# An antibody Fv against Modifier of suppressor tRNAs

The target was Modifier of suppressor tRNAs: MYDVKRVIEICEEAYEKVEVVDMGNYTKIKTFYTKVCFFDEPCEMVCEYIVGVMESGIVVTRFKDKRMMVFKTIEEFSYWVGA

The starting heavy and light chains, each numbered sequentially: VH: QVQLVQSGAEVKKPGSSVKVSCKASGGLHPRDAISWVRQAPGQGLEWMGWIKLDDGNTNYAQKFQGRVIITADESSNTAYMELNSLKSEDTAVYYCAKTRNNNLLLLLNPKAKLREIWGQGTMVTVSS VL: DIVLTQTPLSLPVSLGDQASISCRSSQSLLSKYGVSLLHWYLQKPGQSPKLLIYKVSNRASGVPDRFSGSGSGTDFTLKISRVEAEDLGVYFCSQNLLYRPRTFGAGTKLELK

In silico complex, binder last:
Amino acid sequence: MYDVKRVIEICEEAYEKVEVVDMGNYTKIKTFYTKVCFFDEPCEMVCEYIVGVMESGIVVTRFKDKRMMVFKTIEEFSYWVGA
Amino acid sequence: QVQLVQSGAEVKKPGSSVKVSCKASGGLHPRDAISWVRQAPGQGLEWMGWIKLDDGNTNYAQKFQGRVIITADESSNTAYMELNSLKSEDTAVYYCAKTRNNNLLLLLNPKAKLREIWGQGTMVTVSS
Amino acid sequence: DIVLTQTPLSLPVSLGDQASISCRSSQSLLSKYGVSLLHWYLQKPGQSPKLLIYKVSNRASGVPDRFSGSGSGTDFTLKISRVEAEDLGVYFCSQNLLYRPRTFGAGTKLELK
């Protein structure tokens, strides 16, 4: 079983900015990144996730549509989230 | 480690349509874009278009506008390219490519890496 | 569309030779941010293209240091310091300026003499 701190560290390496809220049984993580928007202007995109560490692995639920993703190892999670 | 696995080869008649799938074993991410590129026998690479996963926006090369539809299904980690009104000159190997990070991030951040992987290709043959 | 012209189209070599491949763009690829989105790919026989070099000079993960890229504006070069058998295949340059369709050079076939 691994620490949610490692999940947060991986997000911080992958994104320029994250905001973390400890909810006790789970953690909310907002990730921020820049993309090209209309007229070649940079804009900030925000994705919010609900993260829990369980015996089955790292469970990540995307807030906007409740899509749940399960990563069996920290390496799988790191690959998926990485820049 | 991670792969893009495309659907199998197809033989089509002129005027029909083809839909090629592209499954990402490492999953799809909102920062990903899926591009489709084709290569006619003995020819170079021709970009057809892309889809950005964070907003679903598509961009098609003018040559294919009106004939190509690119979609993605995040729940199945699969992207699709549909090409309609097939002609013999559409005979080619069709590749999907997954790119992490958009062009602006690559321009603004000198440390930004381009992470890009290609599928194995799908041969589409259009003949009478 | 931006045309990328590669020279030579065929480059016969012996193993151990240095190889140099040119890519010339019909328009400057220099962005207002001082960076060019000029990339190099290798397509080995029967395989899909694989990224070698991105943003002119950056090696992709797992690419040996015998590969190097350079150039600016409209003129770009890929060099291989010592060609190995695994390096044989067709090399493509590619550009991806904002607002423009992505385009590829016609390719340079690196083959044994």

All structures here were predicted, and every binding outcome came from scoring those models, not from measurement.

## Heavy CDR1 and CDR2

Trial 1 swapped heavy Arg31→Lys in the starting design, which served as the first reference. The arginine hydrogen-bonded to the backbone of target Ala14, Val81 and Gly82 and rested against Tyr15 and Tyr33. Predicted binding was weaker, and the swap was dropped. No reliable pose emerged. Lysine kept the charge but lacked arginine's flat, branched tip, so charge alone seemed insufficient here.

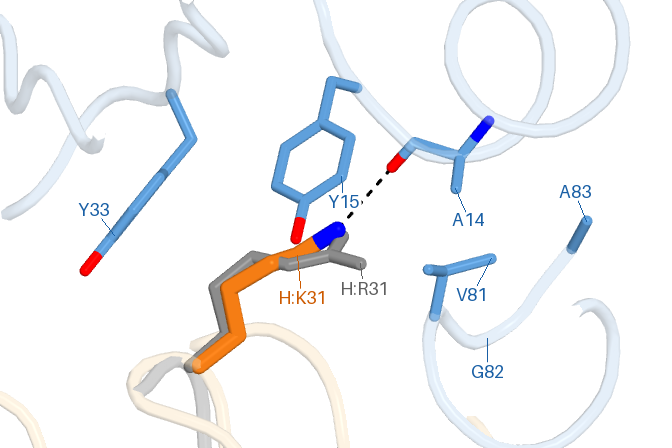
Heavy Arg31→Lys near target Ala14, Tyr15, Tyr33, Val81 and Gly82, with the old side chain gray, the new one orange and target residues blue. In every panel, a dashed line is a polar contact in that particular model; only those that persist from model to model count as bonds in the text.

Trial 2 made the swap heavy Asp54→Thr. The aspartate hydrogen-bonded to target Tyr33 and both touched and formed a salt bridge with Lys35. Computed binding went down, so Asp54 stayed. The variant could not be placed with confidence, plausibly because neutral threonine could not replace the salt bridge.

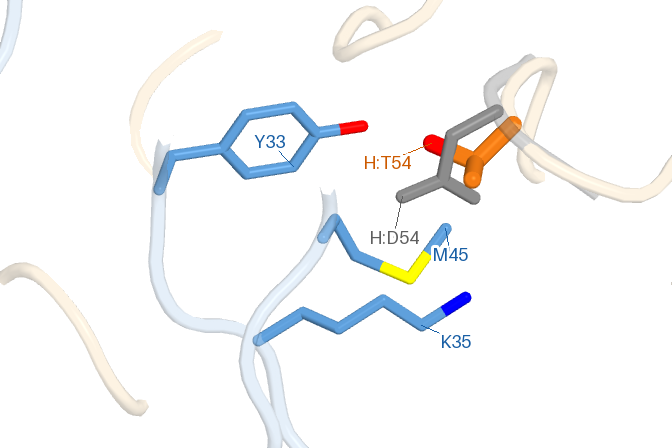
Heavy Asp54→Thr, overlaid on the reference pose beside target Tyr33 and Lys35.

Trial 3 paired heavy Gly26→Tyr with heavy Arg31→Leu. The glycine only grazed target Trp80, while the arginine bonded to the target backbone between Tyr15 and Tyr33. Predicted binding was about the same, and the reference stood. Heavy Leu31 still lay against both tyrosines but made no hydrogen bonds, and heavy Tyr26 reached target Glu76 and Tyr79. The added packing may have offset the lost bonds, though neither swap was tested alone.

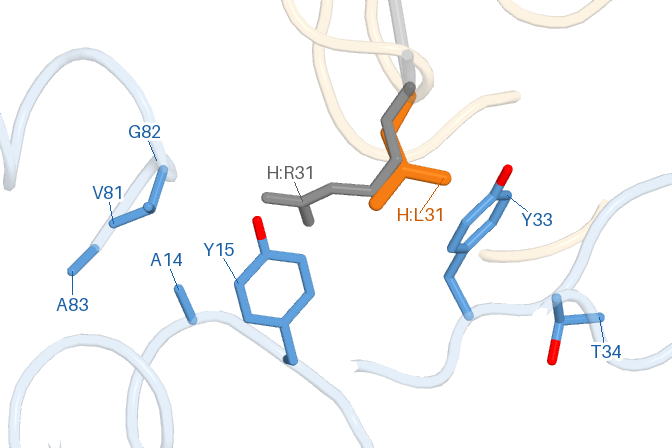
Heavy Arg31→Leu among target Ala14, Tyr15, Tyr33, Val81 and Gly82.

## Heavy CDR3 and the target strand around Thr34

Trial 4 tested heavy Leu108→His, where the leucine just brushed target Thr34. The variant was inferior by the score and was set aside. Its placement was uncertain, and so faint a contact did not explain the loss.

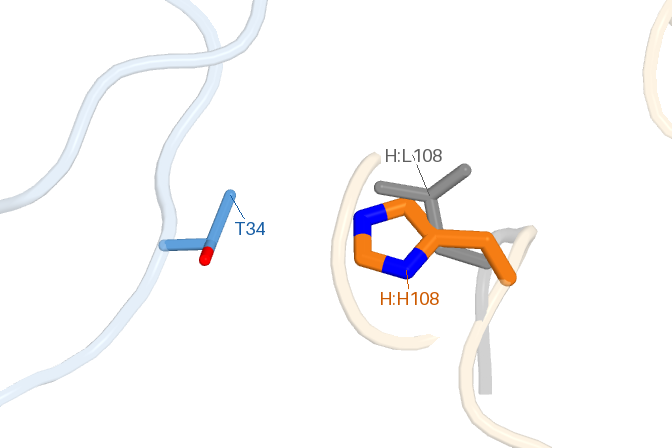
Heavy Leu108→His, overlaid on the reference pose near target Thr34.

Trial 5 combined heavy Asn102→Gly and heavy Leu104→Met. The asparagine hydrogen-bonded to the backbone of target Thr34, and the leucine lay across Thr34, Lys35, Val36 and Pro42. Computed binding was essentially unchanged, and neither swap was kept. The glycine made no lasting contact, the methionine covered the same patch except Thr34, and heavy Leu108 met target Pro42. The asparagine's bond thus appeared dispensable in this combination.

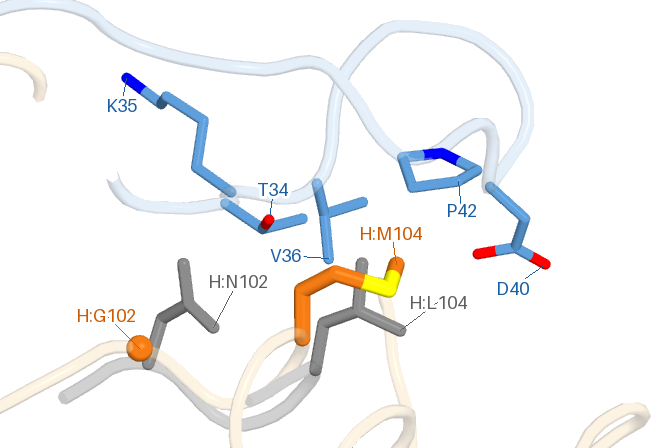
Heavy Leu104→Met and Asn102→Gly beside target Thr34, Lys35, Val36 and Pro42.

Trial 6 swapped heavy Asn103→Asp, at a position with no consistent target contact. The result was a predicted gain, and this design became the reference. The aspartate settled against target Tyr33 and Lys35. Elsewhere, heavy Asn77 bonded to target Arg67 and light Lys32 touched target Asp40, while heavy Arg31 lost its bonds to target Val81 and Gly82. A negative charge near the target's lysine may have helped seat the loop, although no salt bridge appeared there.

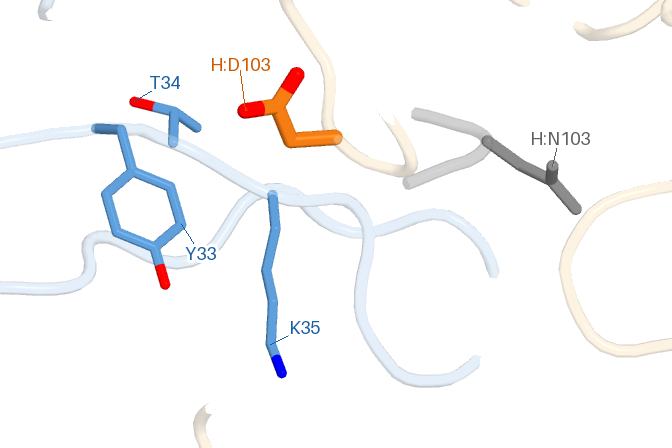
Heavy Asn103→Asp near target Tyr33, Thr34 and Lys35, with the earlier binder overlaid on the new pose.

## Heavy and light loops across the target face

Trial 7 joined heavy Gly27→Ser with light Arg102→Gln. Neither original residue touched the target consistently. The variant was expected to be a stronger binder, and both swaps entered the reference. Heavy Ser27 met target Met69, whereas light Gln102 made no lasting contact. Heavy Gln1 also reached target Tyr79, and heavy Arg100 gained contacts with target Val81 and Ala83. Serine's new contact offered a plausible reason, but an indirect effect of the light swap could not be excluded.

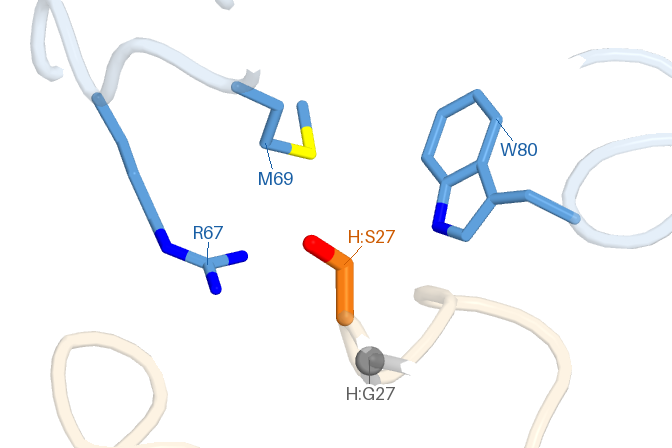
Heavy Gly27→Ser near target Arg67, Met69 and Trp80.

Trial 8 made the swaps heavy Asp103→Asn and heavy Leu105→Tyr. In the reference, the aspartate rested on target Tyr33 and the leucine on Glu16. Computed binding went down sharply, and both were discarded. Heavy Asn103 lost the contact, while heavy Tyr105 touched target Glu16 and Ala83. Between them, heavy Leu104 lost its packing and its backbone-to-backbone hydrogen bond with target Thr34. Undoing the earlier aspartate swap probably contributed, but the bulky tyrosine may also have displaced the loop.

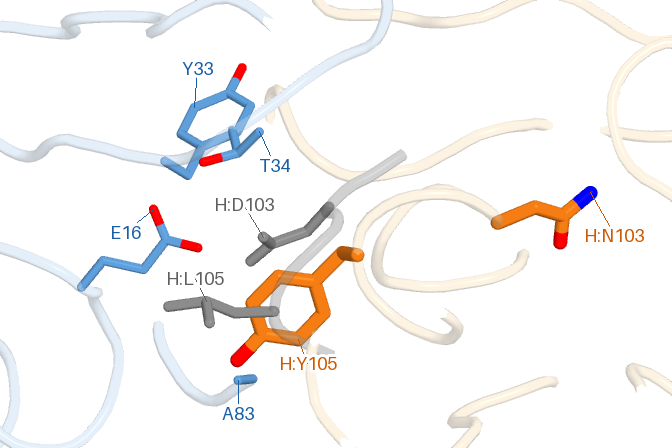
Heavy Leu105→Tyr and Asp103→Asn near target Glu16, Tyr33, Thr34 and Ala83.

Trial 9 paired heavy Asp103→Leu with light Leu98→Gln. The aspartate touched target Tyr33, and the light-chain leucine lay against target Val36 and Asp40. A large predicted loss followed, leaving the reference in place. The model gave no dependable pose. Removing the charge near target Lys35, putting a polar group against Val36, or both could have been responsible.

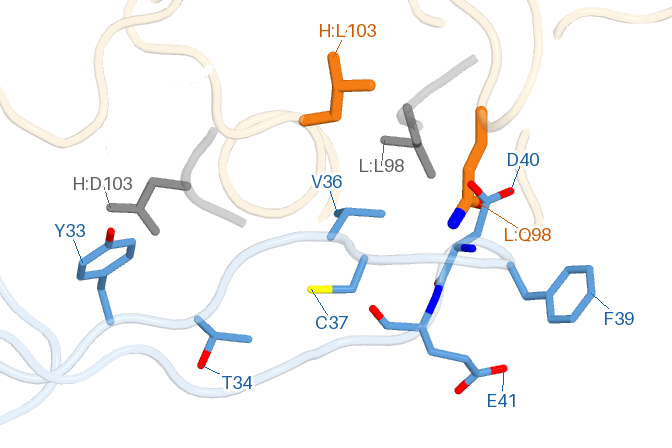
Light Leu98→Gln and heavy Asp103→Leu, overlaid on the reference pose near target Tyr33, Val36 and Asp40.

Trial 10 combined heavy Asp55→Asn and light Lys32→Leu. The aspartate formed a salt bridge with target Lys35, while the lysine formed one with target Glu41 and leaned on Asp40. Predicted binding was much weaker, so neither was adopted. The complex was not confidently modelled. Each swap neutralized a charge that complemented the target, a likely cost that could not be divided between them.

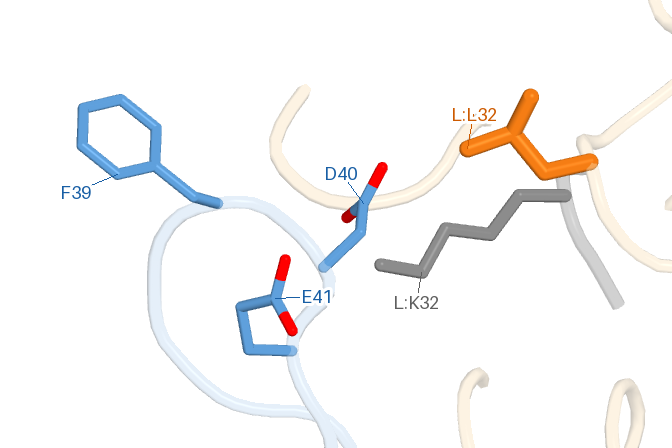
Light Lys32→Leu, overlaid on the reference pose beside target Asp40 and Glu41.

## The target's C-terminus and central strands

Trial 11 swapped heavy Arg115→Trp. The arginine hydrogen-bonded to the backbone of target Tyr79 and lay against Tyr79 and Ala83. The variant was far inferior by the score and was dropped. No trustworthy pose was found. Arginine's reach and positive charge probably suited the exposed backbone oxygens at the end of the target's helix better than a rigid, neutral ring did.

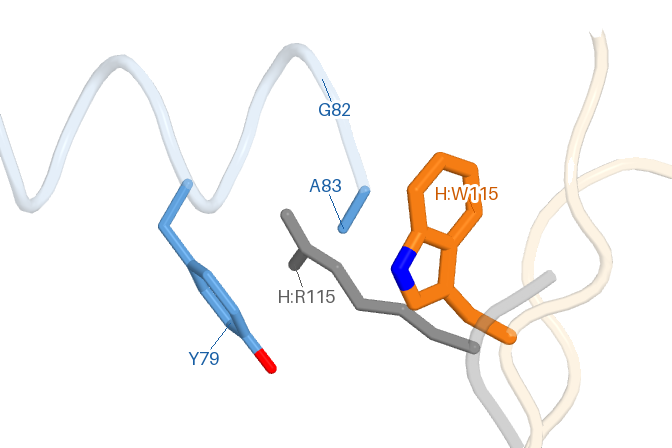
Heavy Arg115→Trp, overlaid on the reference pose near target Tyr79, Gly82 and Ala83.

Trial 12 tested heavy Asp55→Ser with heavy Leu104→Pro. The aspartate paired with target Lys35, and the leucine bonded backbone to backbone with target Thr34 while covering Thr34 and Val36. Computed binding fell steeply, and the reference was retained. The variant's position was unresolved. Serine could not form the salt bridge, and proline restricts the backbone and lacks an amide hydrogen, so either could have done harm.

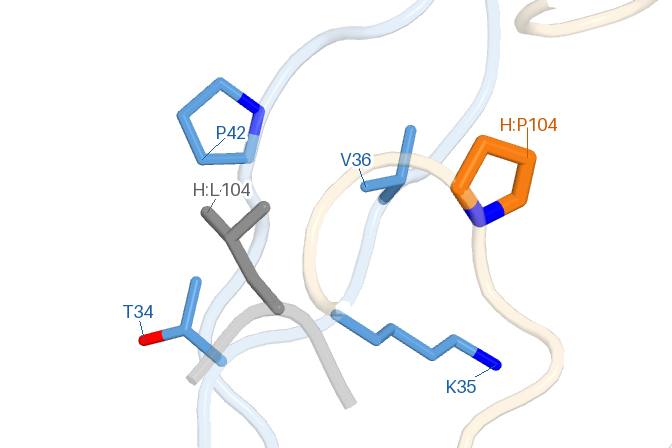
Heavy Leu104→Pro, overlaid on the reference pose beside target Thr34, Lys35 and Val36.

Trial 13 swapped heavy Pro30→Arg, where the proline sat against target Cys47. This variant was expected to be a much weaker binder and went no further. It had no convincing pose. A long, charged side chain may have fitted poorly on this nonpolar spot near target Arg62, and the loop may have relied on proline's stiffness.

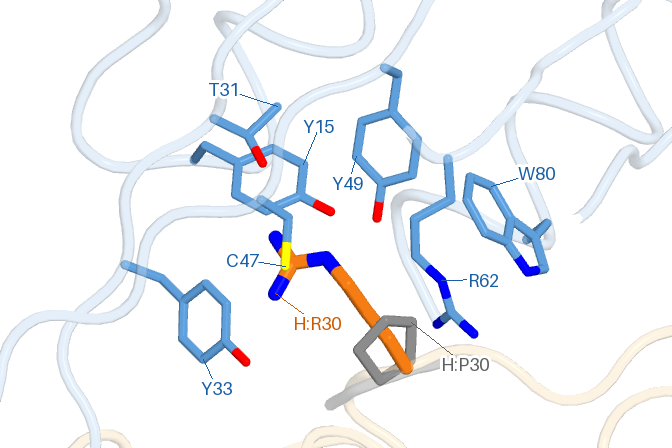
Heavy Pro30→Arg, overlaid on the reference pose near target Tyr33, Cys47, Tyr49 and Arg62.

Trial 14 combined heavy Leu104→Tyr and light Arg100→Gly. The leucine held target Thr34 and Val36, including the backbone bond to Thr34, and the arginine formed a salt bridge with target Asp40. The outcome was a predicted loss, and both swaps were left behind. The tyrosine spread over target Thr34, Lys35, Val36 and Pro42 without the backbone bond. The glycine made no steady contact, and light Lys32 also lost its salt bridge to target Glu41. Broader packing apparently did not make up for the missing polar contacts.

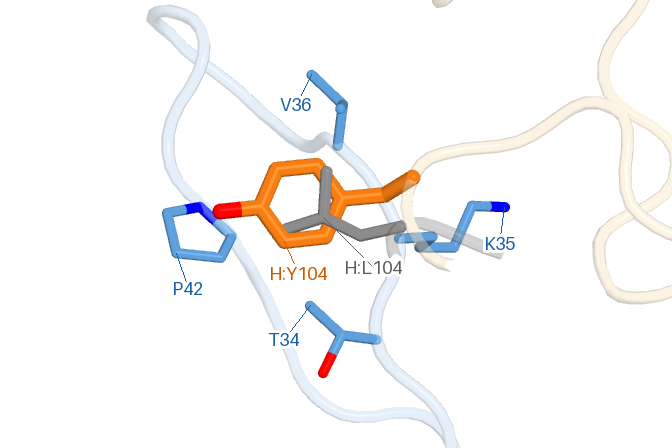
Heavy Leu104→Tyr against target Thr34, Lys35, Val36 and Pro42.

## Heavy CDR1 and light CDR3

Trial 15 swapped heavy Arg31→Phe. In this reference, the arginine bonded to the backbone of target Ala14 and touched Tyr15 and Tyr33. Predicted binding was far weaker, so Arg31 remained. The pose was unreliable. Phenylalanine could not make the hydrogen bond, but neither could the leucine tolerated alongside heavy Tyr26, so the ring's shape may also have mattered.

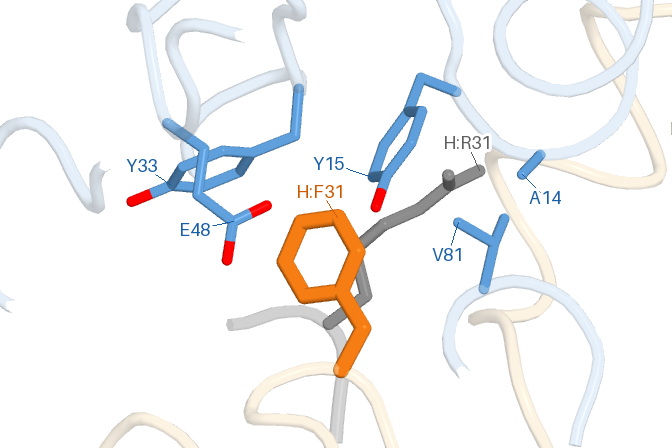
Heavy Arg31→Phe near target Ala14, Tyr15, Tyr33 and Val81.

Trial 16 paired heavy Leu28→Phe with light Tyr99→Asn. The leucine's backbone hydrogen-bonded to target Trp80, and the tyrosine lay against target Cys37 and Phe38. The variant was superior by the score and became the reference. Heavy Phe28 kept the Trp80 bond, light Asn99 bonded to the backbone of target Val36, and heavy Arg31 regained its bond to target Val81. A short amide may have suited the exposed strand backbone better than a ring, though the phenylalanine could have shared the credit.

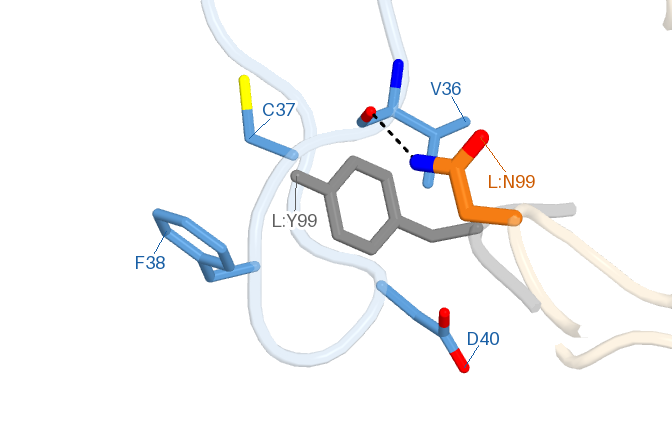
Light Tyr99→Asn near target Val36, Cys37, Phe38 and Asp40.

Trial 17 made the swaps heavy Phe28→Ile and light Asn99→Tyr. The old residues hydrogen-bonded to target Trp80 and to the Val36 backbone, respectively. Computed binding dropped sharply, and neither was kept. The binder shifted: heavy Ile28 only skimmed target Trp80, and light Tyr99 lay on target Val36 and Asp40 without the hydrogen bond. Heavy Ser27 and Pro30 left target Met69 and Cys47, while heavy Arg31 gave up Val81 and paired with target Glu48. Since earlier references had tolerated Tyr99, isoleucine's branching next to the backbone may have distorted heavy CDR1.

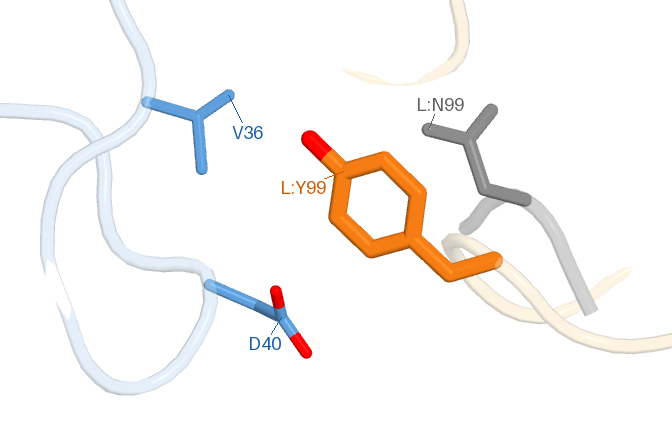
Light Asn99→Tyr near target Val36 and Asp40, with the earlier binder overlaid on the new pose.

Trial 18 combined heavy Phe28→Ile and heavy Arg31→Val. The phenylalanine's backbone bonded to target Trp80, and the arginine bonded to the Ala14 and Val81 backbone while touching Tyr15 and Tyr33. The variant was far inferior by the score and was dropped. It could not be placed reliably. Valine was probably too short to stand in for arginine, and isoleucine again came under suspicion without being isolated.

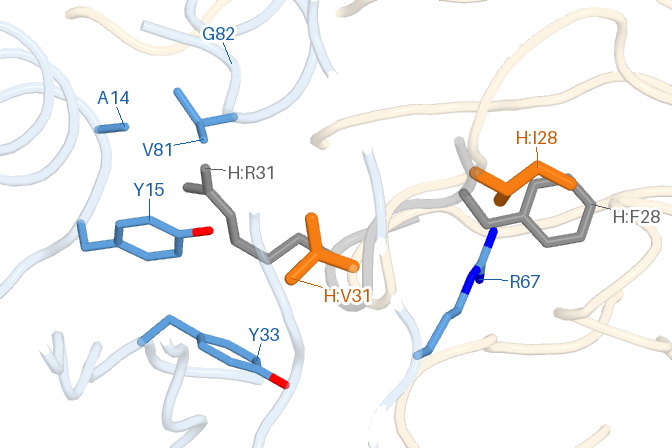
Heavy Arg31→Val and Phe28→Ile near target Ala14, Tyr15, Tyr33 and Val81.

## The whole interface

The best design came from trial 16 and carried heavy Gly27→Ser, Leu28→Phe and Asn103→Asp, with light Tyr99→Asn and Arg102→Gln. Its interface was confidently modelled, and its predicted binding was far stronger than that of the starting design.

Its sequences were: VH: QVQLVQSGAEVKKPGSSVKVSCKASGSFHPRDAISWVRQAPGQGLEWMGWIKLDDGNTNYAQKFQGRVIITADESSNTAYMELNSLKSEDTAVYYCAKTRNNDLLLLLNPKAKLREIWGQGTMVTVSS VL: DIVLTQTPLSLPVSLGDQASISCRSSQSLLSKYGVSLLHWYLQKPGQSPKLLIYKVSNRASGVPDRFSGSGSGTDFTLKISRVEAEDLGVYFCSQNLLNRPQTFGAGTKLELK

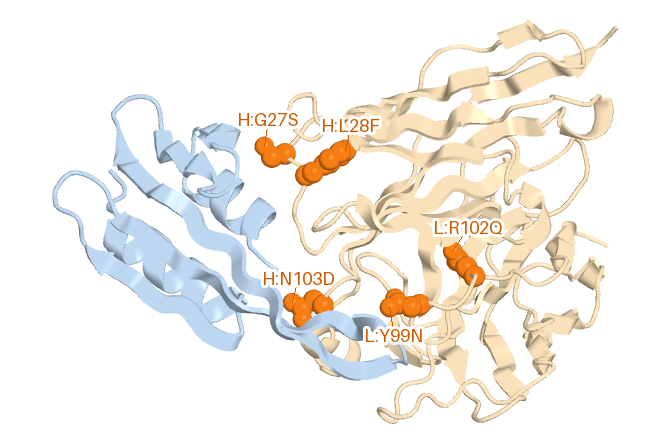
The final complex, with the target pale blue, the binder pale orange and the side chains that differ from the start as orange spheres.

Around target Tyr33 and Lys35, the predictions favored acidic side chains: heavy Asp54 and Asp103, each supported by a single swap, and probably heavy Asp55. The target's acidic Asp40 and Glu41 appeared to prefer positive partners, light Arg100 and Lys32, although these were changed only in pairs. Heavy Glu74 paired with target Arg62 and Arg67 but went untested.

Exposed target backbone was best met by hydrogen-bonding groups. The favored design placed heavy Arg31 at target Ala14 and Val81, heavy Arg115 at the target's C-terminus, and light Asn99 at target Val36. Heavy Leu104 bonded through its own backbone to target Thr34, and methionine was tolerated in its place alongside heavy Gly102. In heavy CDR1, the models favored Ser27 against target Met69, Phe28 with its backbone bond to target Trp80, and compact Pro30 on target Cys47.

The predictions argued against lysine or phenylalanine at heavy 31, tryptophan at heavy 115, arginine at heavy 30 and histidine at heavy 108. On evidence from paired swaps, they also discouraged isoleucine at heavy 28, proline or tyrosine at heavy 104, and giving up salt bridges for extra packing.